# Designing a nanobody against an Xcc1710-like protein

The target is an Xcc1710-like domain-containing protein from Pseudomonadota: MKLHQTPRPTIPLITGFGDGYLQIGERRVTRSVLIGPGVLREDWGRSALAQLTSDDFADIVAMQVQILLLGTGPNQQFPHPSLLRTLIAAGIGVEVMDTLAAARTYNILVAEGRAVAAALLLPDAAP

The starting nanobody, numbered sequentially along its chain like the target: QVQLAETGGGLVQPGGARTLSCAASESISGFNAIGWYRQAPGKPRELVAEIDSDGSKEYGDSLKGRFTISRDNAANTVNLQMNNLAPEDTALYYCNAIIYEGSRLRFYWGQGTQVTVSS

Computed backbone of the complex, before any changes:
Amino acid sequence: MKLHQTPRPTIPLITGFGDGYLQIGERRVTRSVLIGPGVLREDWGRSALAQLTSDDFADIVAMQVQILLLGTGPNQQFPHPSLLRTLIAAGIGVEVMDTLAAARTYNILVAEGRAVAAALLLPDAAP
Amino acid sequence: QVQLAETGGGLVQPGGARTLSCAASESISGFNAIGWYRQAPGKPRELVAEIDSDGSKEYGDSLKGRFTISRDNAANTVNLQMNNLAPEDTALYYCNAIIYEGSRLRFYWGQGTQVTVSS
Repeated sequence: MKLHQTPRPTIPLITGFGDGYLQIGERRVTRSVLIGPGVLREDWGRSALAQLTSDDFADIVAMQVQILLLGTGPNQQFPHPSLLRTLIAAGIGVEVMDTLAAARTYNILVAEGRAVAAALLLPDAAP
Repeated sequence: QVQLAETGGGLVQPGGARTLSCAASESISGFNAIGWYRQAPGKPRELVAEIDSDGSKEYGDSLKGRFTISRDNAANTVNLQMNNLAPEDTALYYCNAIIYEGSRLRFYWGQGTQVTVSS
């Protein structure tokens, strides 16, 4: 019988915040991003909450997180619950805040060892 | 803490009808949404019907036209009228309430009521 250790997923951290971008490790991210255990998706979502659909959240169920932090851009905006239906059906908690607050909260929860994802909206990049 | 209690489940023949009712322990007029989900054995929980604070209704993709959701704010209840039931409608039906409390989206579930459609 071989003893087998399952590797722990890499958990990205947000290391910097700037005008129109987030620093995630060595990457400067200027577009909306999904992060969590073993996940960094720079092709996630859209530039604004009004452009999202429930399909944008479907992959989060597979991440097996307890909570999603939804950063809605420069200002907090409360989506209609229909946007979050797949998360509701799966019993995943959601906290809604502006993107910068969500980013700071994400780092805190990761440091506490919580199973958390963050979906962080960034408006289209300024010139 | 919101508590939800479902009634109206049971056995029904194919083609039959049934009304489910959900009573809430708090005023439903303040909820962001209230409605029904269902779960058949071995399947994920799926939306059946939902009504939001503005009265807008949404139904699961395959259920439109057969099921009708309504709410009674004075009685503090939400009802699901199910018509032309088929064996594939057999499931545990859950009442669900959705409320933003500060930054947190809170959701509450009832214990469920079984609807069984004989083949």

Nothing here is measured in the lab: all structures and effects on binding are computed predictions.

Round 1. Problem: What happens with aspartate in place of the nanobody's Ser103? This CDR3 serine hydrogen-bonds to the target's Glu95, and its backbone pairs with that of the target's Val96. Solution: The mutation is expected to hurt badly, and the starting design remains the running best. The calculation no longer places the nanobody reliably, so there are no new contacts to inspect. The likely cause is repulsion, since a hydrogen-bond donor gives way to a negative charge beside a negative glutamate.

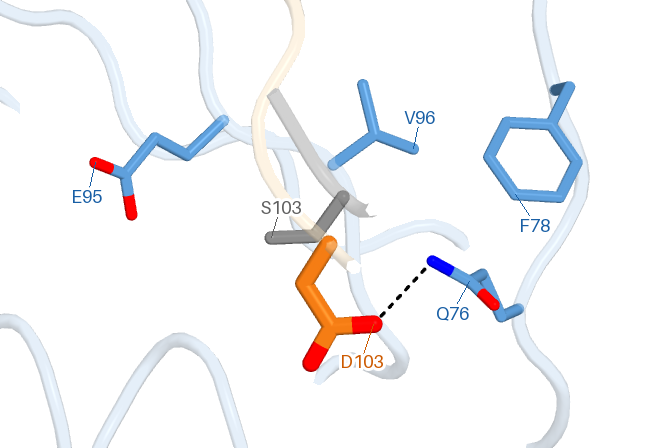
Aspartate in place of Ser103 near the target's Gln76, Phe78, Glu95 and Val96, with the old side chain in gray, the new one in orange and target residues in blue. The close-ups each come from a single predicted structure, whose polar contacts are dashed; a bond that most other predictions lack is treated as absent in the text.

Round 2. Problem: How does threonine fare in place of Ala33? This CDR1 alanine rests against Pro81, at the start of a target helix. Solution: The calculation favors the mutation, and it joins the running best. Thr33 keeps the proline contact, and the neighboring nanobody residue Asn32 now touches Pro81 too. A slightly larger, branched side chain may fit the proline ring more snugly and help settle the loop around it.

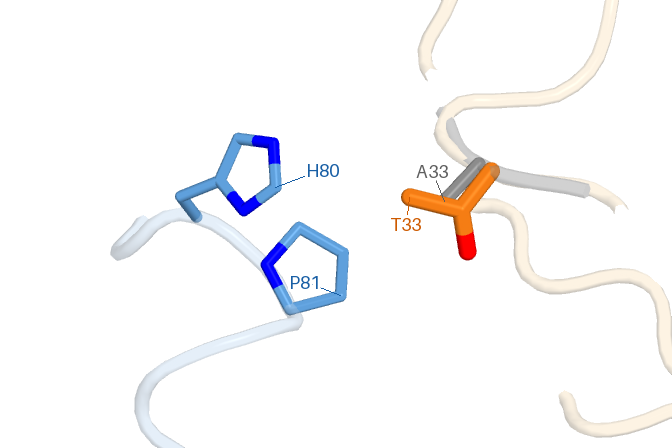
Threonine in place of Ala33, with the target's His80 and Pro81.

Round 3. Problem: What does aspartate do in place of Glu58? The CDR2 glutamate forms a salt bridge with Arg85 on the target helix. Solution: This mutation is expected to help and is carried forward. Asp58 preserves the salt bridge, while the nanobody's framework residue Arg45 gains a hydrogen bond to the backbone of the target's Ala89. Aspartate offers the same charge with one less rotatable bond, so it may give up less freedom on pairing with the arginine.

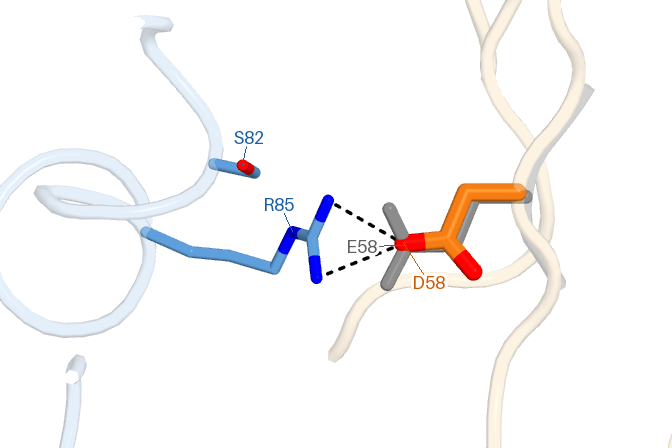
Aspartate in place of Glu58, with the target's Ser82 and Arg85.

Round 4. Problem: What comes of asparagine in place of Arg106? This arginine lies in CDR3 and has no lasting contact with the target. Solution: The prediction is essentially unchanged, and the running best keeps its arginine. Asn106 also stays clear of the target, which probably explains why losing the positive charge matters so little.

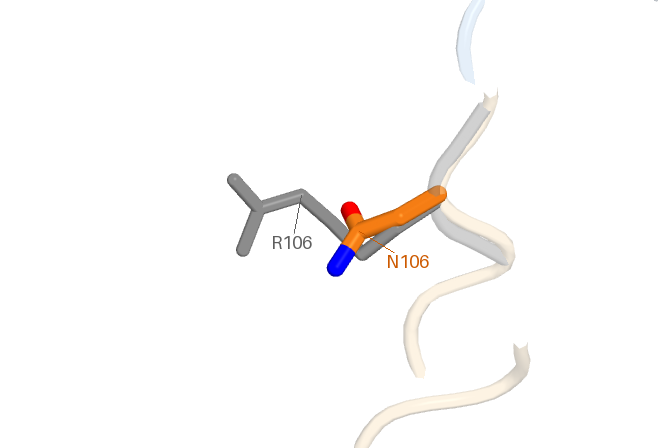
Asparagine in place of Arg106, with no target residue near enough to show.

Round 5. Problem: How does the design respond to tyrosine in place of Phe107? The CDR3 phenylalanine lies against the target's Ile88, Gly91, Ile92 and Gly93. Solution: The calculation has no real preference, so the mutation is not kept. Tyr107 touches Ile88 and Ile92 and hydrogen-bonds to the Ile92 backbone, but loses both glycine contacts. The new bond may simply offset the lost packing, or this patch may contribute little with either ring.

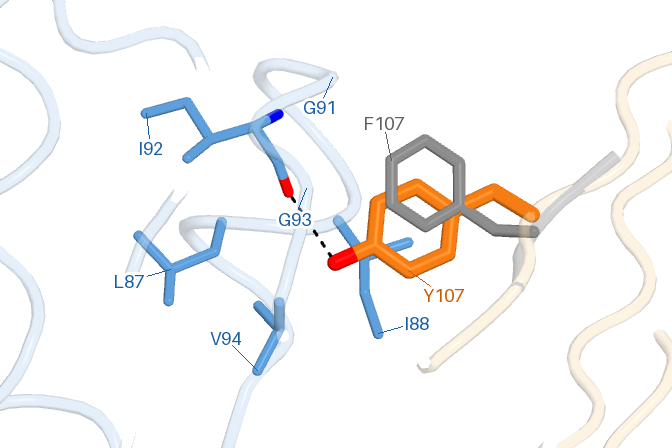
Tyrosine in place of Phe107, with the target's Leu87, Ile88, Gly91, Ile92, Gly93 and Val94.

Round 6. Problem: What about tyrosine in place of Gly102? This CDR3 glycine only grazes the target's Phe78. Solution: The mutation is expected to be neutral and is set aside. Tyr102 also just brushes Phe78. Two aromatic rings can pack well together, but the new one apparently is not positioned to do so.

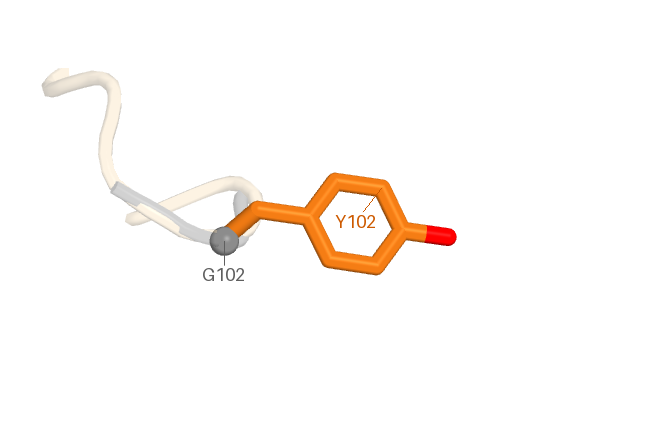
Tyrosine in place of Gly102, with no target side chains drawn.

Round 7. Problem: What follows from alanine in place of Phe107? The running best still has this CDR3 ring against the target's Ile88 and the stretch from Gly91 to Gly93. Solution: The mutation is favored by the calculation and enters the running best. Ala107 makes only glancing contact with Ile88, so the contacts do not explain the gain. Since alanine does better where tyrosine makes no difference, one possibility is that either ring slightly crowds this edge of the interface.

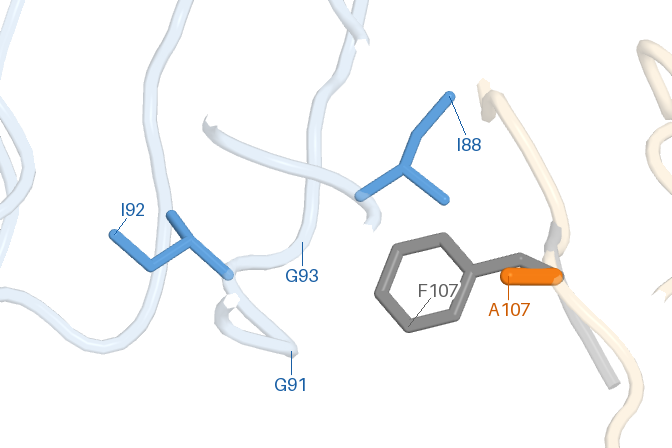
Alanine in place of Phe107, with the target's Ile88, Gly91, Ile92 and Gly93.

Round 8. Problem: What is the effect of valine in place of Ile99? This CDR3 isoleucine makes no persistent contact with the target. Solution: Little changes in the prediction, and isoleucine stays. Val99 does not engage the target either, and as another branched, nonpolar residue it probably supports the loop in much the same way.

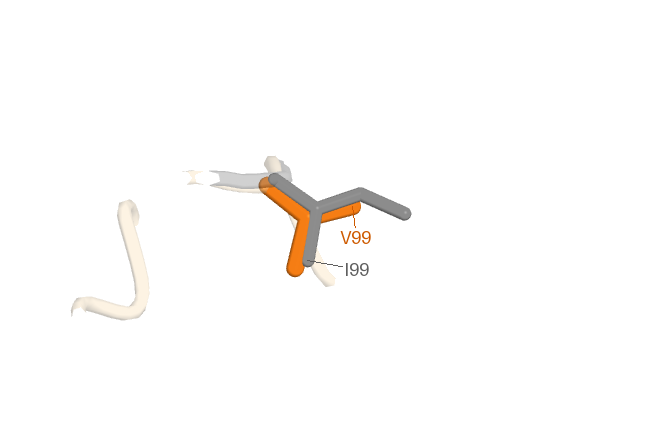
Valine in place of Ile99, with no target residue in close range.

Round 9. Problem: What happens with valine in place of both Ile28 and Ile98? In CDR1, Ile28 has no stable contact with the target, while Ile98 in CDR3 sits against the target's Pro81 and Ile88. Solution: Together the mutations are expected to help, and both are carried forward. Val28 remains off the interface, and Val98 touches the same two target residues as before. A smaller side chain might sit more comfortably against the helix, or CDR1 might shift subtly. Neither mutation is tested alone, so the credit cannot be divided.

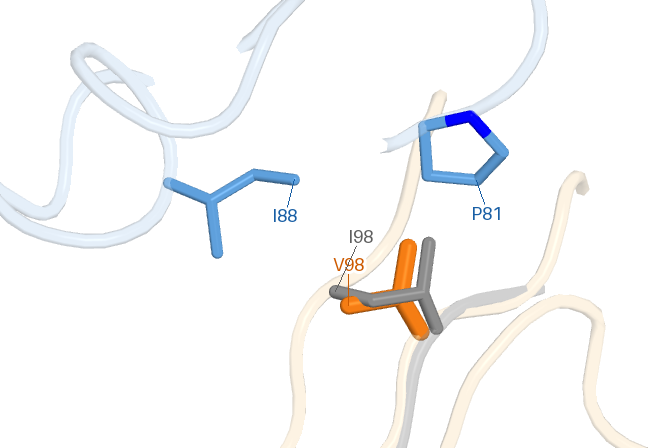
Valine in place of Ile98, with the target's Pro81 and Ile88.

Round 10. Problem: How does lysine fare in place of Ser103? The serine hydrogen-bonds to Glu95 on a target strand and pairs backbones with the target's Val96. Solution: The calculation rates the two about equally, and serine stays. Lys103 lies against Glu95, forms a salt bridge with it and keeps the backbone bond. Unlike aspartate, it has a compatible charge, but an exposed salt bridge competes with water and may be worth no more than the hydrogen bond it replaces.

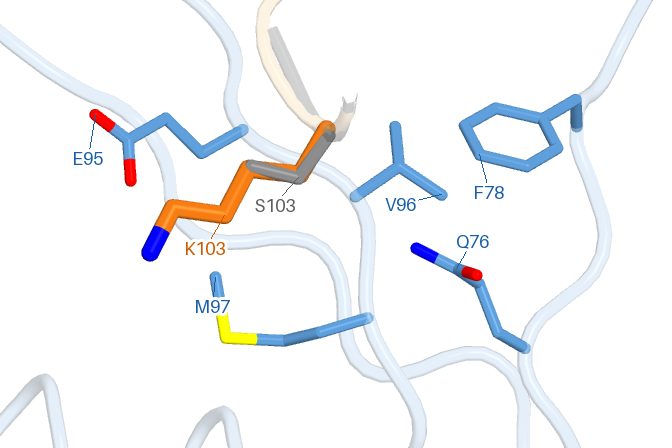
Lysine in place of Ser103, with the target's Gln76, Phe78, Glu95, Val96 and Met97.

Round 11. Problem: What does methionine do in place of Asn32? In the running best, this CDR1 asparagine touches the target's Pro81. Solution: The mutation is expected neither to help nor to hurt, and it is dropped. Met32 keeps the proline contact. Elsewhere, the nanobody's Tyr100 gains contact with the target's Val96, while the nanobody's Asp52 loses its hydrogen bond to the target's His80. These changes may roughly cancel.

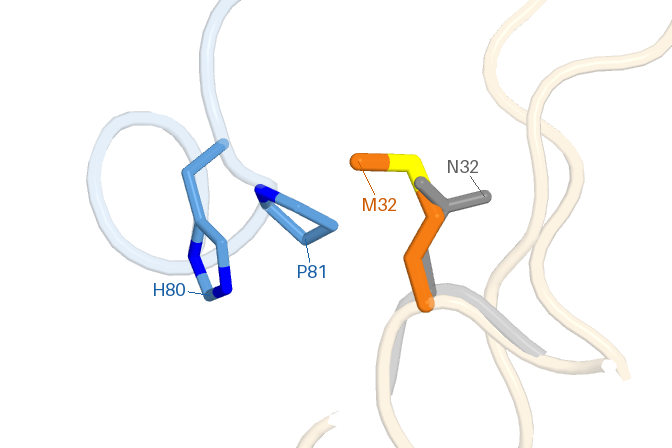
Methionine in place of Asn32, with the target's His80 and Pro81.

Round 12. Problem: What comes of phenylalanine in place of Val98, together with tryptophan in place of Leu105? Both are in CDR3. Val98 touches the target's Pro81 and Ile88, while Leu105 nestles against the target's Leu84, Ile88 and Val94 and pairs with the Val94 backbone. Solution: The pair is strongly disfavored by the calculation, and neither mutation is kept. No trustworthy binding pose emerges. Two large rings probably overfill the space along the target's helix and strand, though this round cannot show how much each is to blame.

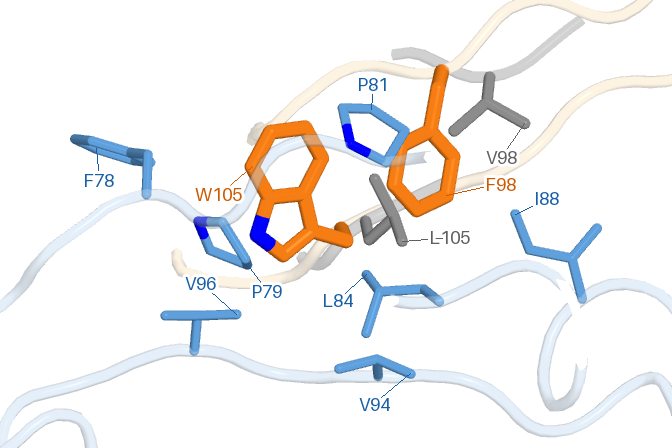
Phenylalanine in place of Val98 and tryptophan in place of Leu105, with the target's Phe78, Pro79, Pro81, Leu84, Ile88, Val94 and Val96.

Round 13. Problem: How does the design respond to tyrosine in place of Ser103? The serine's partners on the target are still Glu95 and the backbone of Val96. Solution: No clear change is predicted, so the running best stands. Tyr103 gives up the hydrogen bond to Glu95, lies against that residue and the target's Met97, and retains the backbone pairing. With serine, lysine and tyrosine all tolerated, aspartate's trouble looks like a matter of charge rather than size.

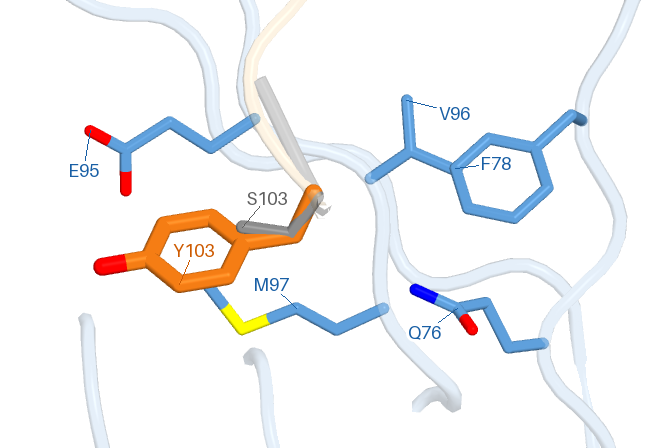
Tyrosine in place of Ser103, with the target's Gln76, Phe78, Glu95, Val96 and Met97.

Round 14. Problem: What about serine in place of Gly30? This CDR1 glycine has no regular partner on the target. Solution: The calculation is indifferent, and glycine remains. Ser30 finds no partner either, and the loop seems able to accept a small side chain here.

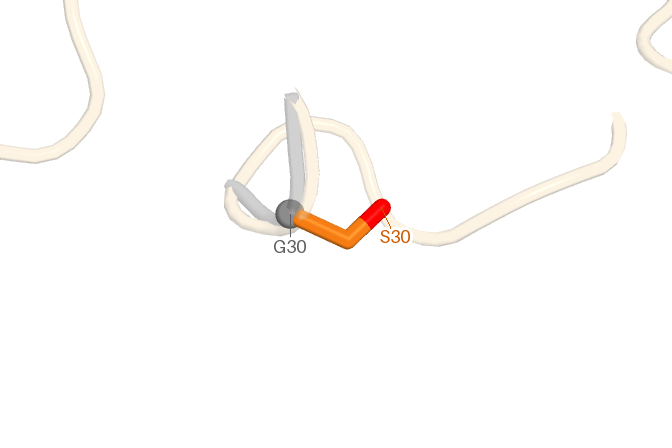
Serine in place of Gly30, with no target residue nearby to show.

Round 15. Problem: What is the effect of isoleucine in place of Asn32, the CDR1 residue that leans on the target's Pro81? Solution: This mutation is expected to make little difference and is not adopted. Ile32 touches Pro81, as the nanobody's Leu105 now does. However, the nanobody's Thr33 loses that contact, and its Arg104 no longer packs against the target's Glu95. As with methionine, a more hydrophobic residue seems to rearrange contacts without improving the overall fit.

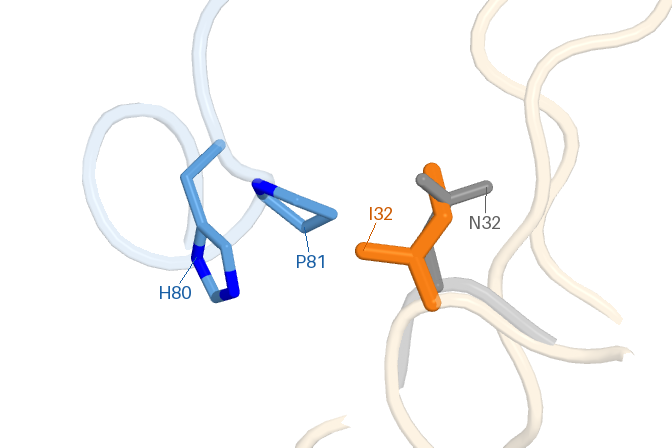
Isoleucine in place of Asn32, with the target's His80 and Pro81.

Round 16. Problem: What follows from glycine in place of Arg104? This CDR3 arginine lies along the target's Glu95 and forms a salt bridge with it. Solution: The predicted outcome is about the same, and arginine is retained. Gly104 hydrogen-bonds to Glu95 through its backbone, and the nanobody's Leu105 gains contact with the target's Pro81. These may compensate for the lost salt bridge, or the bridge may be worth little, in line with lysine's neutral result at position 103.

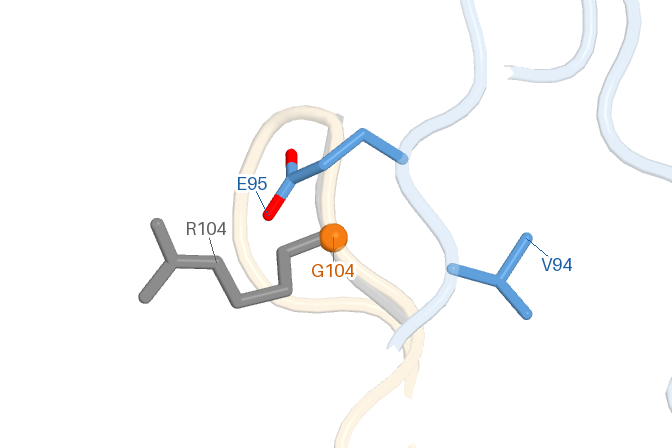
Glycine in place of Arg104, with the target's Val94 and Glu95.

Round 17. Problem: How does tyrosine fare in place of Asn32? The CDR1 asparagine's contact on the target is Pro81. Solution: The mutation is expected to hurt, and asparagine stays. Tyr32 touches the target's His80 as well as Pro81, so the contacts alone do not account for the setback. Because methionine and isoleucine are tolerated, the rigid, bulky ring may be too much for this spot.

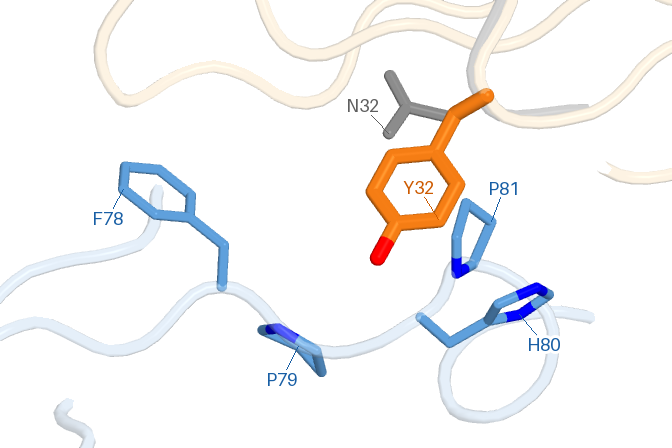
Tyrosine in place of Asn32, with the target's Phe78, Pro79, His80 and Pro81.

Round 18. Problem: What happens with phenylalanine in place of Leu105? The CDR3 leucine sits against the target's Leu84, Ile88 and Val94, with a backbone hydrogen bond to Val94. Solution: The calculation strongly disfavors the mutation, leaving the running best as it is. Phe105 keeps all of those contacts and adds the target's Pro81, so the penalty is not a matter of lost partners. The hydrophobic site between helix and strand probably suits leucine's shape better than a broad, flat ring, which would also fit the result with tryptophan in round 12.

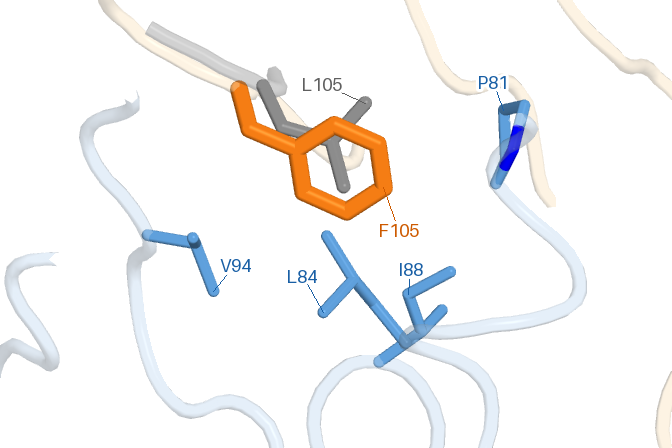
Phenylalanine in place of Leu105, with the target's Pro81, Leu84, Ile88 and Val94.

The best design overall is the one reached in round 9. It carries Val28, Thr33, Asp58, Val98 and Ala107, has a confidently modelled interface, and is strongly favored over the start by the calculation.

Its sequence is: QVQLAETGGGLVQPGGARTLSCAASESVSGFNTIGWYRQAPGKPRELVAEIDSDGSKDYGDSLKGRFTISRDNAANTVNLQMNNLAPEDTALYYCNAVIYEGSRLRAYWGQGTQVTVSS

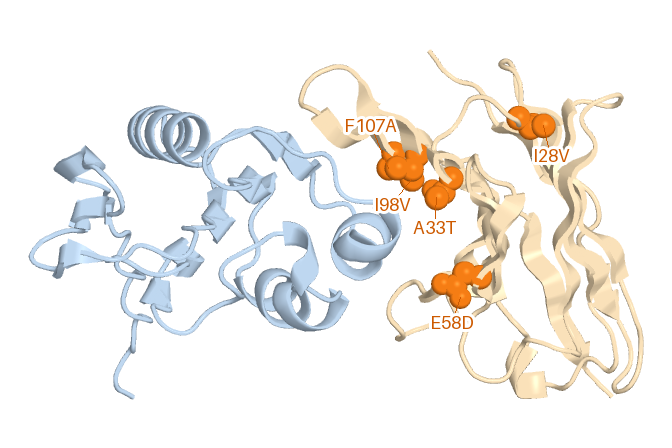
The final complex, with the target in pale blue, the nanobody in pale orange and the side chains that differ from the start as orange spheres.

What does this target want from a binder? The predictions favor compact side chains on the hydrophobic surface formed by its Pro81, Leu84, Ile88 and Val94. On the nanobody, that means threonine at 33, leucine at 105 and a small branched residue at 98, though valine there is favored only as part of a pair. Alanine is preferred to an aromatic ring at 107. The nanobody's Tyr37, Tyr100 and Trp109, never varied here, supply further packing in the model.

Around that core, the modelled interface meets the target's Arg85 with two acidic nanobody residues, Glu50 and Asp58, with the shorter acid favored at 58. The nanobody's Asp52 hydrogen-bonds to the target's His80, and nanobody positions 103 and 105 pair backbones with the target's Val96 and Val94. Positive charge facing the target's Glu95 appears optional, and the mutations tried at nanobody positions 30, 99, 102 and 106 make little difference.

The predictions argue against a negative charge at nanobody position 103, tyrosine at 32, and aromatic rings at 105, whether alone or with another at 98. On this surface they favor a comfortable fit over extra contacts.